# Side-chain preferences of an antibody Fv against an Sm domain-containing protein

The antibody Fv described here covers a surface of β-strands and adjoining loops on an Sm domain-containing protein from the TACK group of archaea, where hydrophobic side chains lie among acidic and basic ones. All structures and changes in binding are computed predictions, and none has been measured experimentally.

Target sequence: MVKSDPLKMLMKAVNGEVVVRLKDGRSCRGILEKCDQCMNLLLNDAEEINENEGPIAKYGKVLIRGSNILFVKLRE

Starting Fv: VH: QVQLQQSGPRLVRPSQTLSLTCAISGDSINSNVAIWSWIRQSPSRGLEWLGRTFTRNLSGNDYAVSVKSRITVNPDTSRNQFTLQLNSVTPEDTALYYCARSDAEFFGNAFDYWGQGTLVTVSS VL: QSALTQPASVSGSPGQSITISCTGTSSDIGGYNHVTWYQQHPDKAPKVLLYYVNKRASGVSSRFSGSKSGNTASLTISGLQAEDQADYHCSSHASGDTLVFGGGTKLTVL

This is the structural model for those sequences.
Amino acid sequence: MVKSDPLKMLMKAVNGEVVVRLKDGRSCRGILEKCDQCMNLLLNDAEEINENEGPIAKYGKVLIRGSNILFVKLRE
Amino acid sequence: QVQLQQSGPRLVRPSQTLSLTCAISGDSINSNVAIWSWIRQSPSRGLEWLGRTFTRNLSGNDYAVSVKSRITVNPDTSRNQFTLQLNSVTPEDTALYYCARSDAEFFGNAFDYWGQGTLVTVSS
Amino acid sequence: QSALTQPASVSGSPGQSITISCTGTSSDIGGYNHVTWYQQHPDKAPKVLLYYVNKRASGVSSRFSGSKSGNTASLTISGLQAEDQADYHCSSHASGDTLVFGGGTKLTVL
């Protein structure tokens, strides 16, 4: 049985691309620069995407409150 | 309620260092989601963002290209404040200086709280 | 001078609609959906009206709306009121993790 700690999985993805699903239904793609134990995320090149991962809006550098995150999808 | 109180000299001679302080009440400099900035305003240039510092857990700094070689923004956790240092000032640095806070709820650069402003004159 | 270009002044009569433009480049407004608009009355610090192009800050009237097309963002004030007389500033995220402001627009109401 494999146990995973969400924060430890995120720390492995630092400097990699992530997709963040927000509780309000939006999804944001970006390069994870930093994260903390509250799951606050600092993203570079952040972009809102639709259900097919097509671009909706570019934000640039953003800080996402952990309390607004539904889940984080890690990319290679 | 968050309040930002500025202090520092109003007259600085050319080639000296401009130092300003922004004291924070109603919030912590170590807020995990707050971003702390310095902004200045002049009749000729309007508003100009100078630089920012992040919370301790996500610590870092970004600076405007125009002042990058001369600017430092530092948090001071023991006094719950942050400072601006701008080296080698010229009369073109004469402006009304503001400190400001942005909240991660606004996703980065919307400044929801501002200091009262400090008019700094750079003159001989 | 300022990285974003705004008209120096705009005027309108009570009840009218006015639009203030903010023009940049592909490195700021054109490249990002991260435009903020501020209202500034005399001797006061700026106050957020809109962020992320068209999202109203808490307590801001629906008379204020925003949009962008290409390298230009726009603030529209409908139903103009005397208290709307102020300076208006735009800002945008810019490449290199910086922020840029417009030069400001003085709105005169009648």

Numbering is sequential along each chain. At the start, the heavy chain lies against target Lys34, Cys35, Leu63 and Arg65, the light chain follows target Ala57 to Lys61, and both form salt bridges with that lysine. Each candidate is compared with the working design, the best variant up to that point.

1. Heavy-chain N32R in CDR-H1 and F54T in CDR-H2 together lower predicted affinity. The original asparagine only grazes target Asp36, Cys38, Asn40 and Leu63, and the phenylalanine is similarly loose against target Leu42 and Lys61. The candidate cannot be placed reliably, and these faint contacts do not explain the loss. The starting Fv remains the working design.

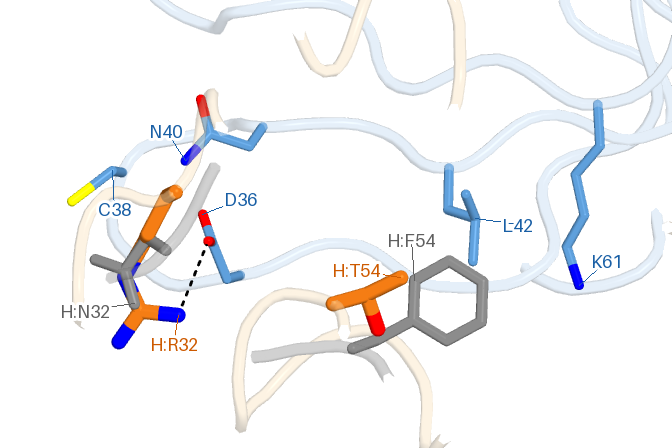
Heavy-chain N32R and F54T, with old side chains in gray, new ones in orange, and target Asp36, Cys38, Asn40, Leu42 and Lys61 in blue. Here and below, any dashes link polar atoms that lie close in one sampled model; some don't hold up in repeat predictions, and the text doesn't count them.

2. Predicted affinity is lower with heavy-chain E105R and F107I plus light-chain Y32H, and the swaps are dropped. Beforehand, the two CDR-H3 residues merely brush the target, while the CDR-L1 tyrosine rests on target Lys58 and Gly60. No dependable pose emerges. Repulsion between the new arginine and target Arg65 is one possible cause, inseparable here from the other changes.

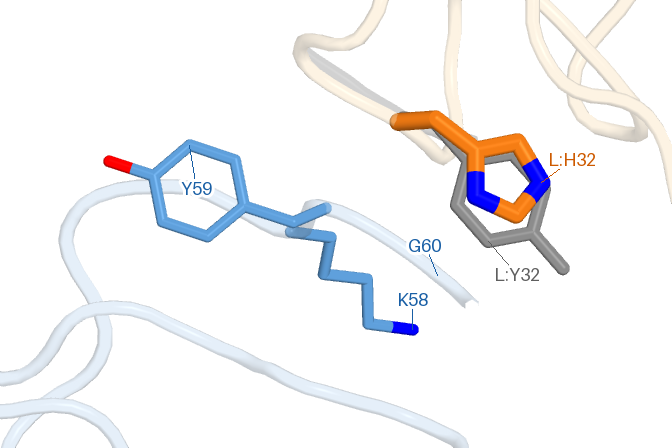
Light-chain Y32H, overlaid on the earlier pose, with target Lys58, Tyr59 and Gly60.

3. The candidate carrying heavy-chain S59W, D103Q and A104K has lower predicted affinity and is set aside. In the working design, heavy-chain Ser59 makes a backbone hydrogen bond to target Lys34, Asp103 pairs with target Arg65, and Ala104 touches target Leu63. The new arrangement is uncertain, but removing an acid and adding a base near an arginine is plausibly unfavorable, and tryptophan may crowd CDR-H2.

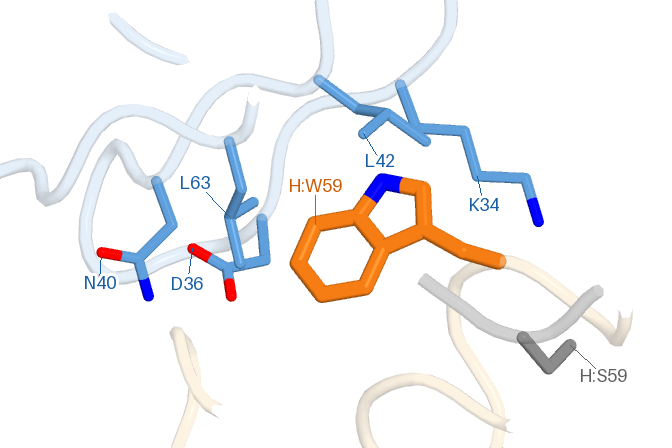
Heavy-chain S59W with target Lys34, Asp36, Asn40, Leu42 and Leu63.

4. With heavy-chain S59A and G60S, predicted affinity is higher, and this candidate becomes the working design. Neither new side chain engages the target much. Instead, the backbone hydrogen bond to target Lys34 passes from heavy-chain position 59 to Asn57, heavy-chain Leu58 trades target Lys34 for Asp36, and heavy-chain Val33 reaches target Asn40. This suggests that CDR-H2 settles differently, though neither swap can be credited alone.

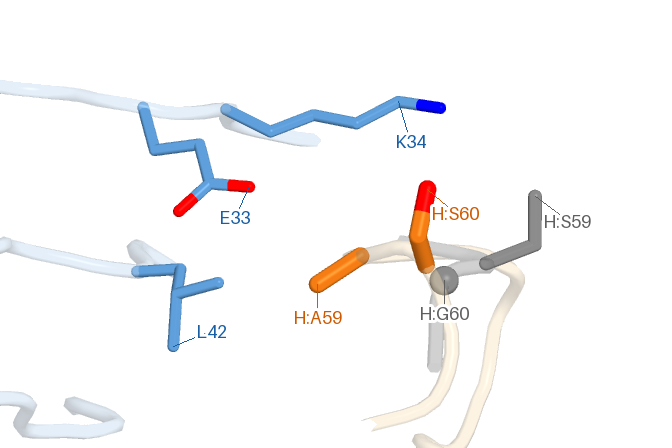
Heavy-chain S59A and G60S with target Glu33, Lys34 and Leu42.

5. Heavy-chain L58H, E105S and N109Q give far lower predicted affinity and are discarded. The CDR-H2 leucine nestles against target Cys35, Asp36 and Asn40, whereas the two CDR-H3 residues make only marginal contact. A polar histidine may fit the leucine's site poorly, but with several swaps and no trustworthy pose, that remains an inference.

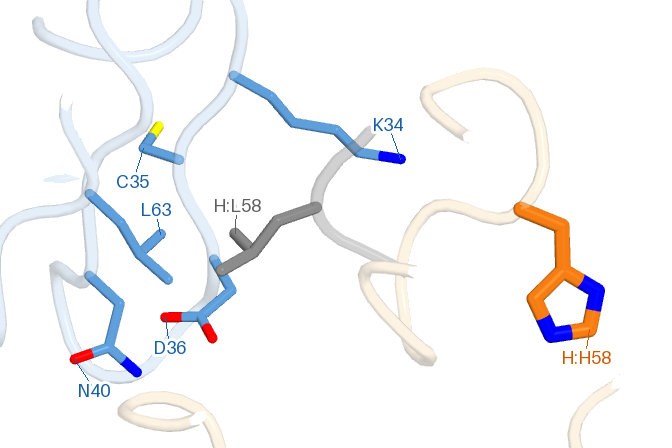
Heavy-chain L58H, overlaid on the earlier pose, with target Lys34, Cys35, Asp36, Asn40 and Leu63.

6. Combining heavy-chain A104G with light-chain Y32F and H93L lowers predicted affinity, so the working design stands. The alanine sits against target Leu63 and Arg65, the tyrosine spans target Lys58 to Gly60, and the CDR-L3 histidine covers target Gly60 and Lys61. The swaps remove a methyl, a hydroxyl and an imidazole, and the candidate's placement is too uncertain to show which matters.

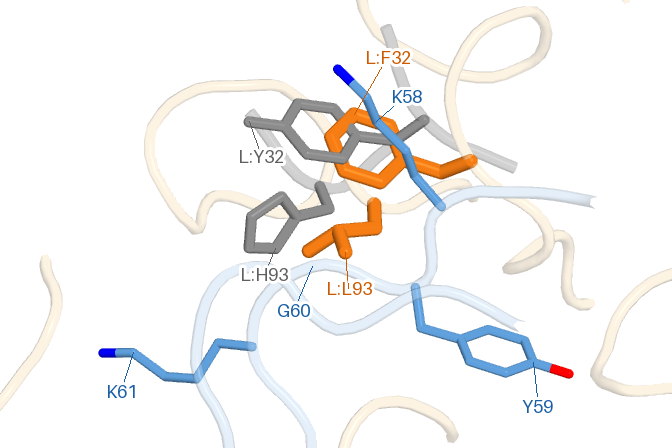
Light-chain Y32F and H93L with target Lys58, Tyr59, Gly60 and Lys61.

7. Light-chain N33D alone yields higher predicted affinity and is carried forward. At this CDR-L1 position, asparagine and aspartate both touch target Ala57 and hydrogen-bond to the backbone of target Lys58, so the contacts do not explain the gain. A reasonable inference is that a negative charge, added with little change in shape, suits a stretch bearing target Lys58 and Lys61.

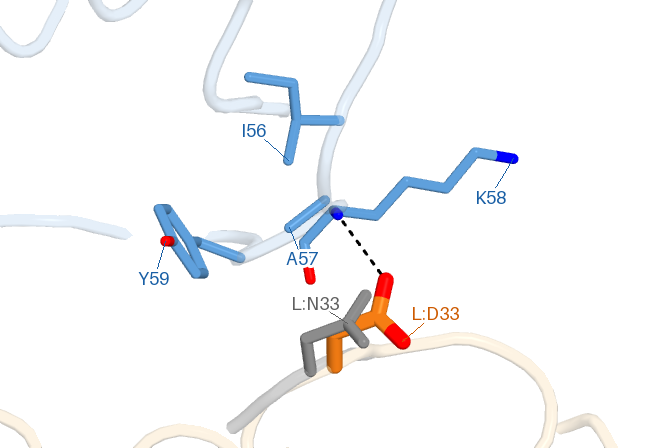
Light-chain N33D with target Ile56, Ala57, Lys58 and Tyr59.

8. Predicted affinity is essentially unchanged by heavy-chain R56Y and E105D, which are not retained. Heavy-chain position 56 exchanges a salt bridge with target Asp36 for packing against target Leu63, while the new aspartate pairs with target Arg65 and hydrogen-bonds to target Asn68. Among other shifts, heavy-chain Val33 loses its hold on target Asn40, Leu63 and Arg65. Gains and losses appear to cancel.

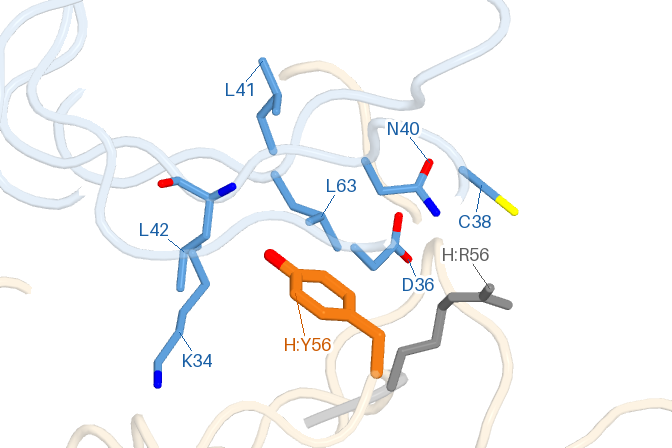
Heavy-chain R56Y with target Lys34, Asp36, Cys38, Asn40 and Leu63.

9. Heavy-chain F107G with light-chain D33N leaves predicted affinity far lower, and neither is kept. In the working design, heavy-chain Phe107 now lies among target Leu22, Cys28, Tyr59 and Val62, a hydrophobic patch that glycine cannot fill. The candidate has no reliable pose. Losing the ring probably adds to the cost of undoing the favorable light-chain aspartate.

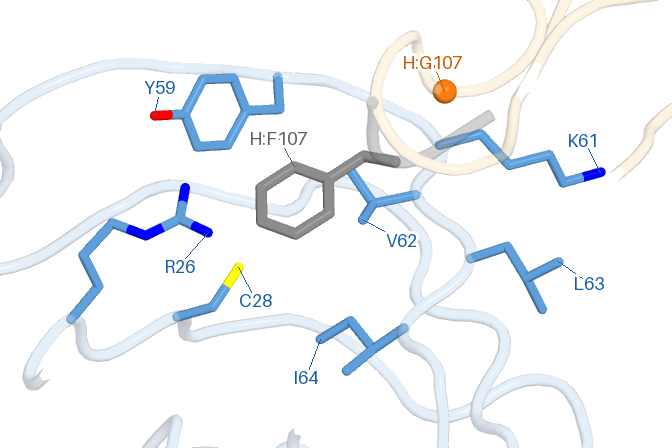
Heavy-chain F107G with target Arg26, Cys28, Tyr59, Val62 and Leu63.

10. Lower predicted affinity follows heavy-chain N57S and F107L, leaving the working design in place. Serine preserves the backbone hydrogen bond to target Lys34. Leucine, however, loses the hydrophobic patch and only skims target Arg26, and heavy-chain Val33 loses its backbone bond to target Arg65. Although the swaps are not separated, the contacts suggest that hydrophobicity without a ring is insufficient here.

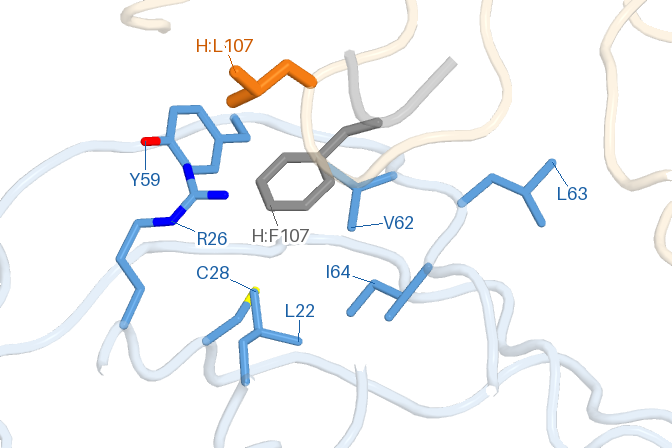
Heavy-chain F107L with target Leu22, Arg26, Cys28, Tyr59 and Val62.

11. Light-chain H34L leaves predicted affinity about level and is not adopted. The CDR-L1 histidine hydrogen-bonds to the backbone of target Tyr59, whereas leucine leans against that residue. Light-chain Tyr32 also gains contact with it, while light-chain His93 leaves target Gly60. Packing seems able to substitute for the polar bond.

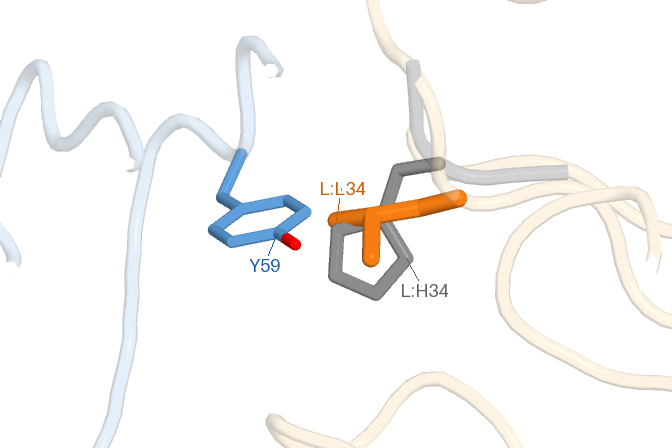
Light-chain H34L with target Tyr59.

12. For heavy-chain D103E and G108M with light-chain D33N, predicted affinity is lower, and the candidate is dropped. Glutamate keeps the salt bridge to target Arg65, asparagine keeps the light-chain contacts, and methionine adds packing on target Lys61, Val62 and Leu63. Heavy-chain Glu105 gains hydrogen bonds to the target backbone, though heavy-chain Phe107 loses target Val62. These mostly added contacts explain the decline poorly; candidate 7 suggests that the lost light-chain charge contributes.

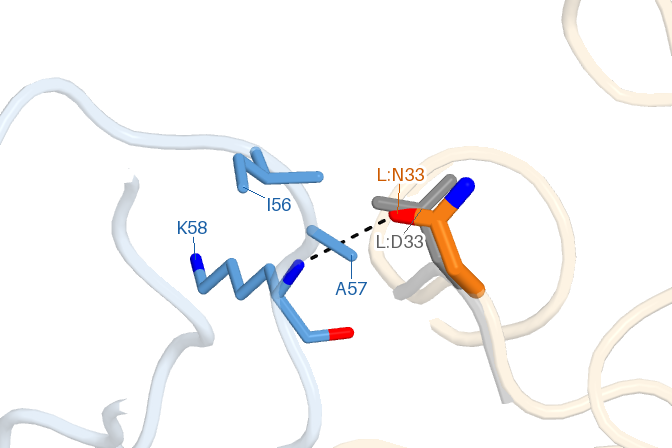
Light-chain D33N with target Ile56, Ala57 and Lys58.

13. The single swap heavy-chain F107Y makes no appreciable difference to predicted affinity, so phenylalanine stays. Tyrosine retains target Val62, gives up target Leu22, Cys28 and Tyr59, and gains contact with target Leu63 and a hydrogen bond to target Arg26. Since isoleucine, glycine and leucine here all occur in candidates that fare worse, an aromatic ring may be the useful feature.

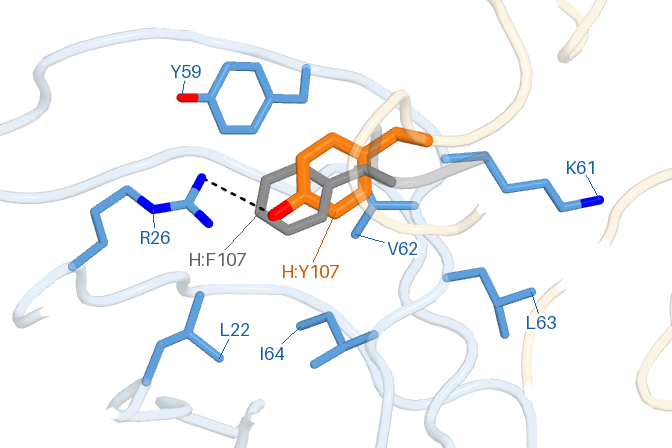
Heavy-chain F107Y with target Leu22, Arg26, Tyr59, Val62 and Leu63.

14. Heavy-chain I35F with light-chain H34F and D97E makes predicted affinity much lower, and all are discarded. The Fv adopts a different pose: light-chain position 34 moves from target Tyr59 to Asp36 and Cys38, and the CDR-L3 acid pairs with target Arg65 instead of Lys61. Heavy-chain Phe35 keeps target Leu63 and adds Arg65. The larger side chains may not fit the original arrangement.

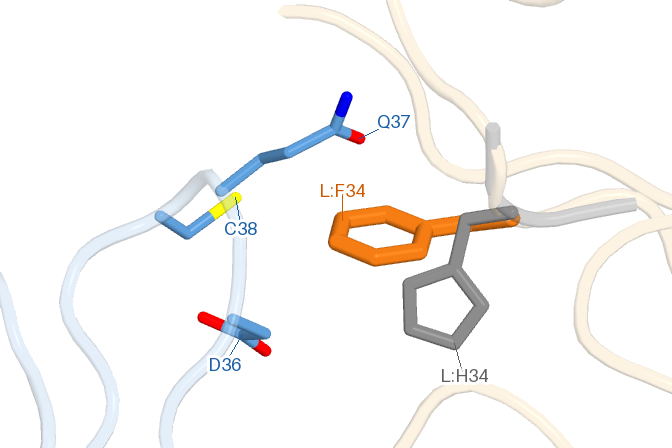
Light-chain H34F, with the earlier binder overlaid on the candidate's pose, beside target Asp36, Gln37 and Cys38.

15. Predicted affinity is far lower after heavy-chain A104M and light-chain Y32A, and the working design is retained. Methionine keeps the alanine's contacts with target Leu63 and Arg65 and adds Ile64. The shortened light-chain residue touches target Lys58 instead of Gly60, which light-chain His93 also leaves. Uncovering that glycine or crowding CDR-H3 could be costly, but these modest shifts hardly account for so large a loss.

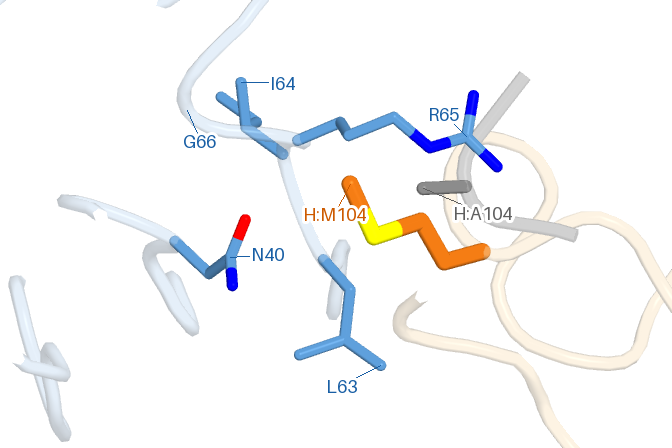
Heavy-chain A104M with target Asn40, Leu63, Ile64, Arg65 and Gly66.

16. Heavy-chain I35A, A59S and N109S give higher predicted affinity and enter the working design. Where alanine made little contact, the restored heavy-chain Ser59 hydrogen-bonds to target Glu33 and Lys61 and rests on target Leu42. Heavy-chain Ala35 largely withdraws from target Leu63, and heavy-chain position 109 still has no stable contact. Target Lys61 loses its salt bridge to light-chain Asp97 but gains packing from light-chain His93. The serine's new bonds are a plausible cause, although no candidate isolates them.

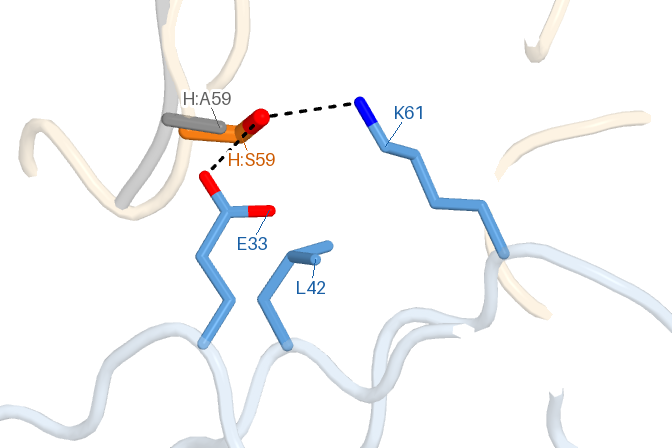
Heavy-chain A59S with target Glu33, Leu42 and Lys61.

Candidate 16 ranks best overall, with far higher predicted affinity than the starting Fv and a confidently modelled interface. It differs from the start by heavy-chain I35A, G60S and N109S and light-chain N33D.

Final Fv: VH: QVQLQQSGPRLVRPSQTLSLTCAISGDSINSNVAAWSWIRQSPSRGLEWLGRTFTRNLSSNDYAVSVKSRITVNPDTSRNQFTLQLNSVTPEDTALYYCARSDAEFFGSAFDYWGQGTLVTVSS VL: QSALTQPASVSGSPGQSITISCTGTSSDIGGYDHVTWYQQHPDKAPKVLLYYVNKRASGVSSRFSGSKSGNTASLTISGLQAEDQADYHCSSHASGDTLVFGGGTKLTVL

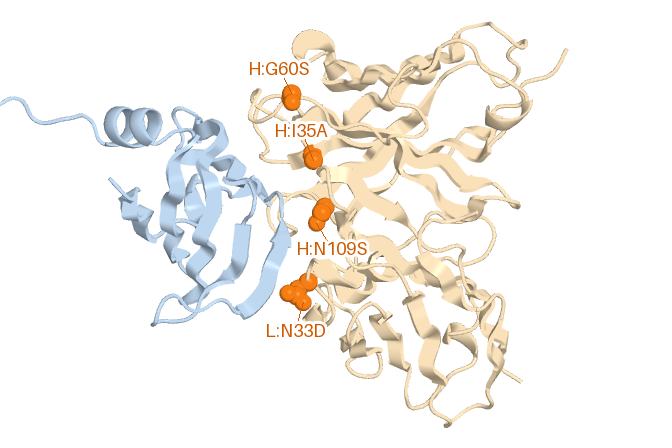
The whole final complex, with the target pale blue, the binder pale orange and side chains that differ from the start as orange spheres.

The predictions favor a binder that follows target Ala57 to Arg65 and meets its basic residues with acids. Light-chain Asp33 lies beside target Lys58, heavy-chain Asp62 pairs with target Lys61, and heavy-chain Asp103 pairs with target Arg65. They also favor an aromatic residue at heavy-chain 107 near target Val62, and aliphatic heavy-chain Val33, Leu58 and Ala104 around target Leu63. Serines at heavy-chain 59 and 60 suit the loop near target Glu33, while the rings of light-chain Tyr32 and His93 cover target Gly60. Light-chain 34 accepts histidine or leucine.

The changes to avoid are less certain because they come from combined swaps. They include removing the ring at heavy-chain 107, placing bulky residues at heavy-chain 35, 59 or 104, replacing heavy-chain Leu58 or light-chain Tyr32, and adding positive charge near target Arg65.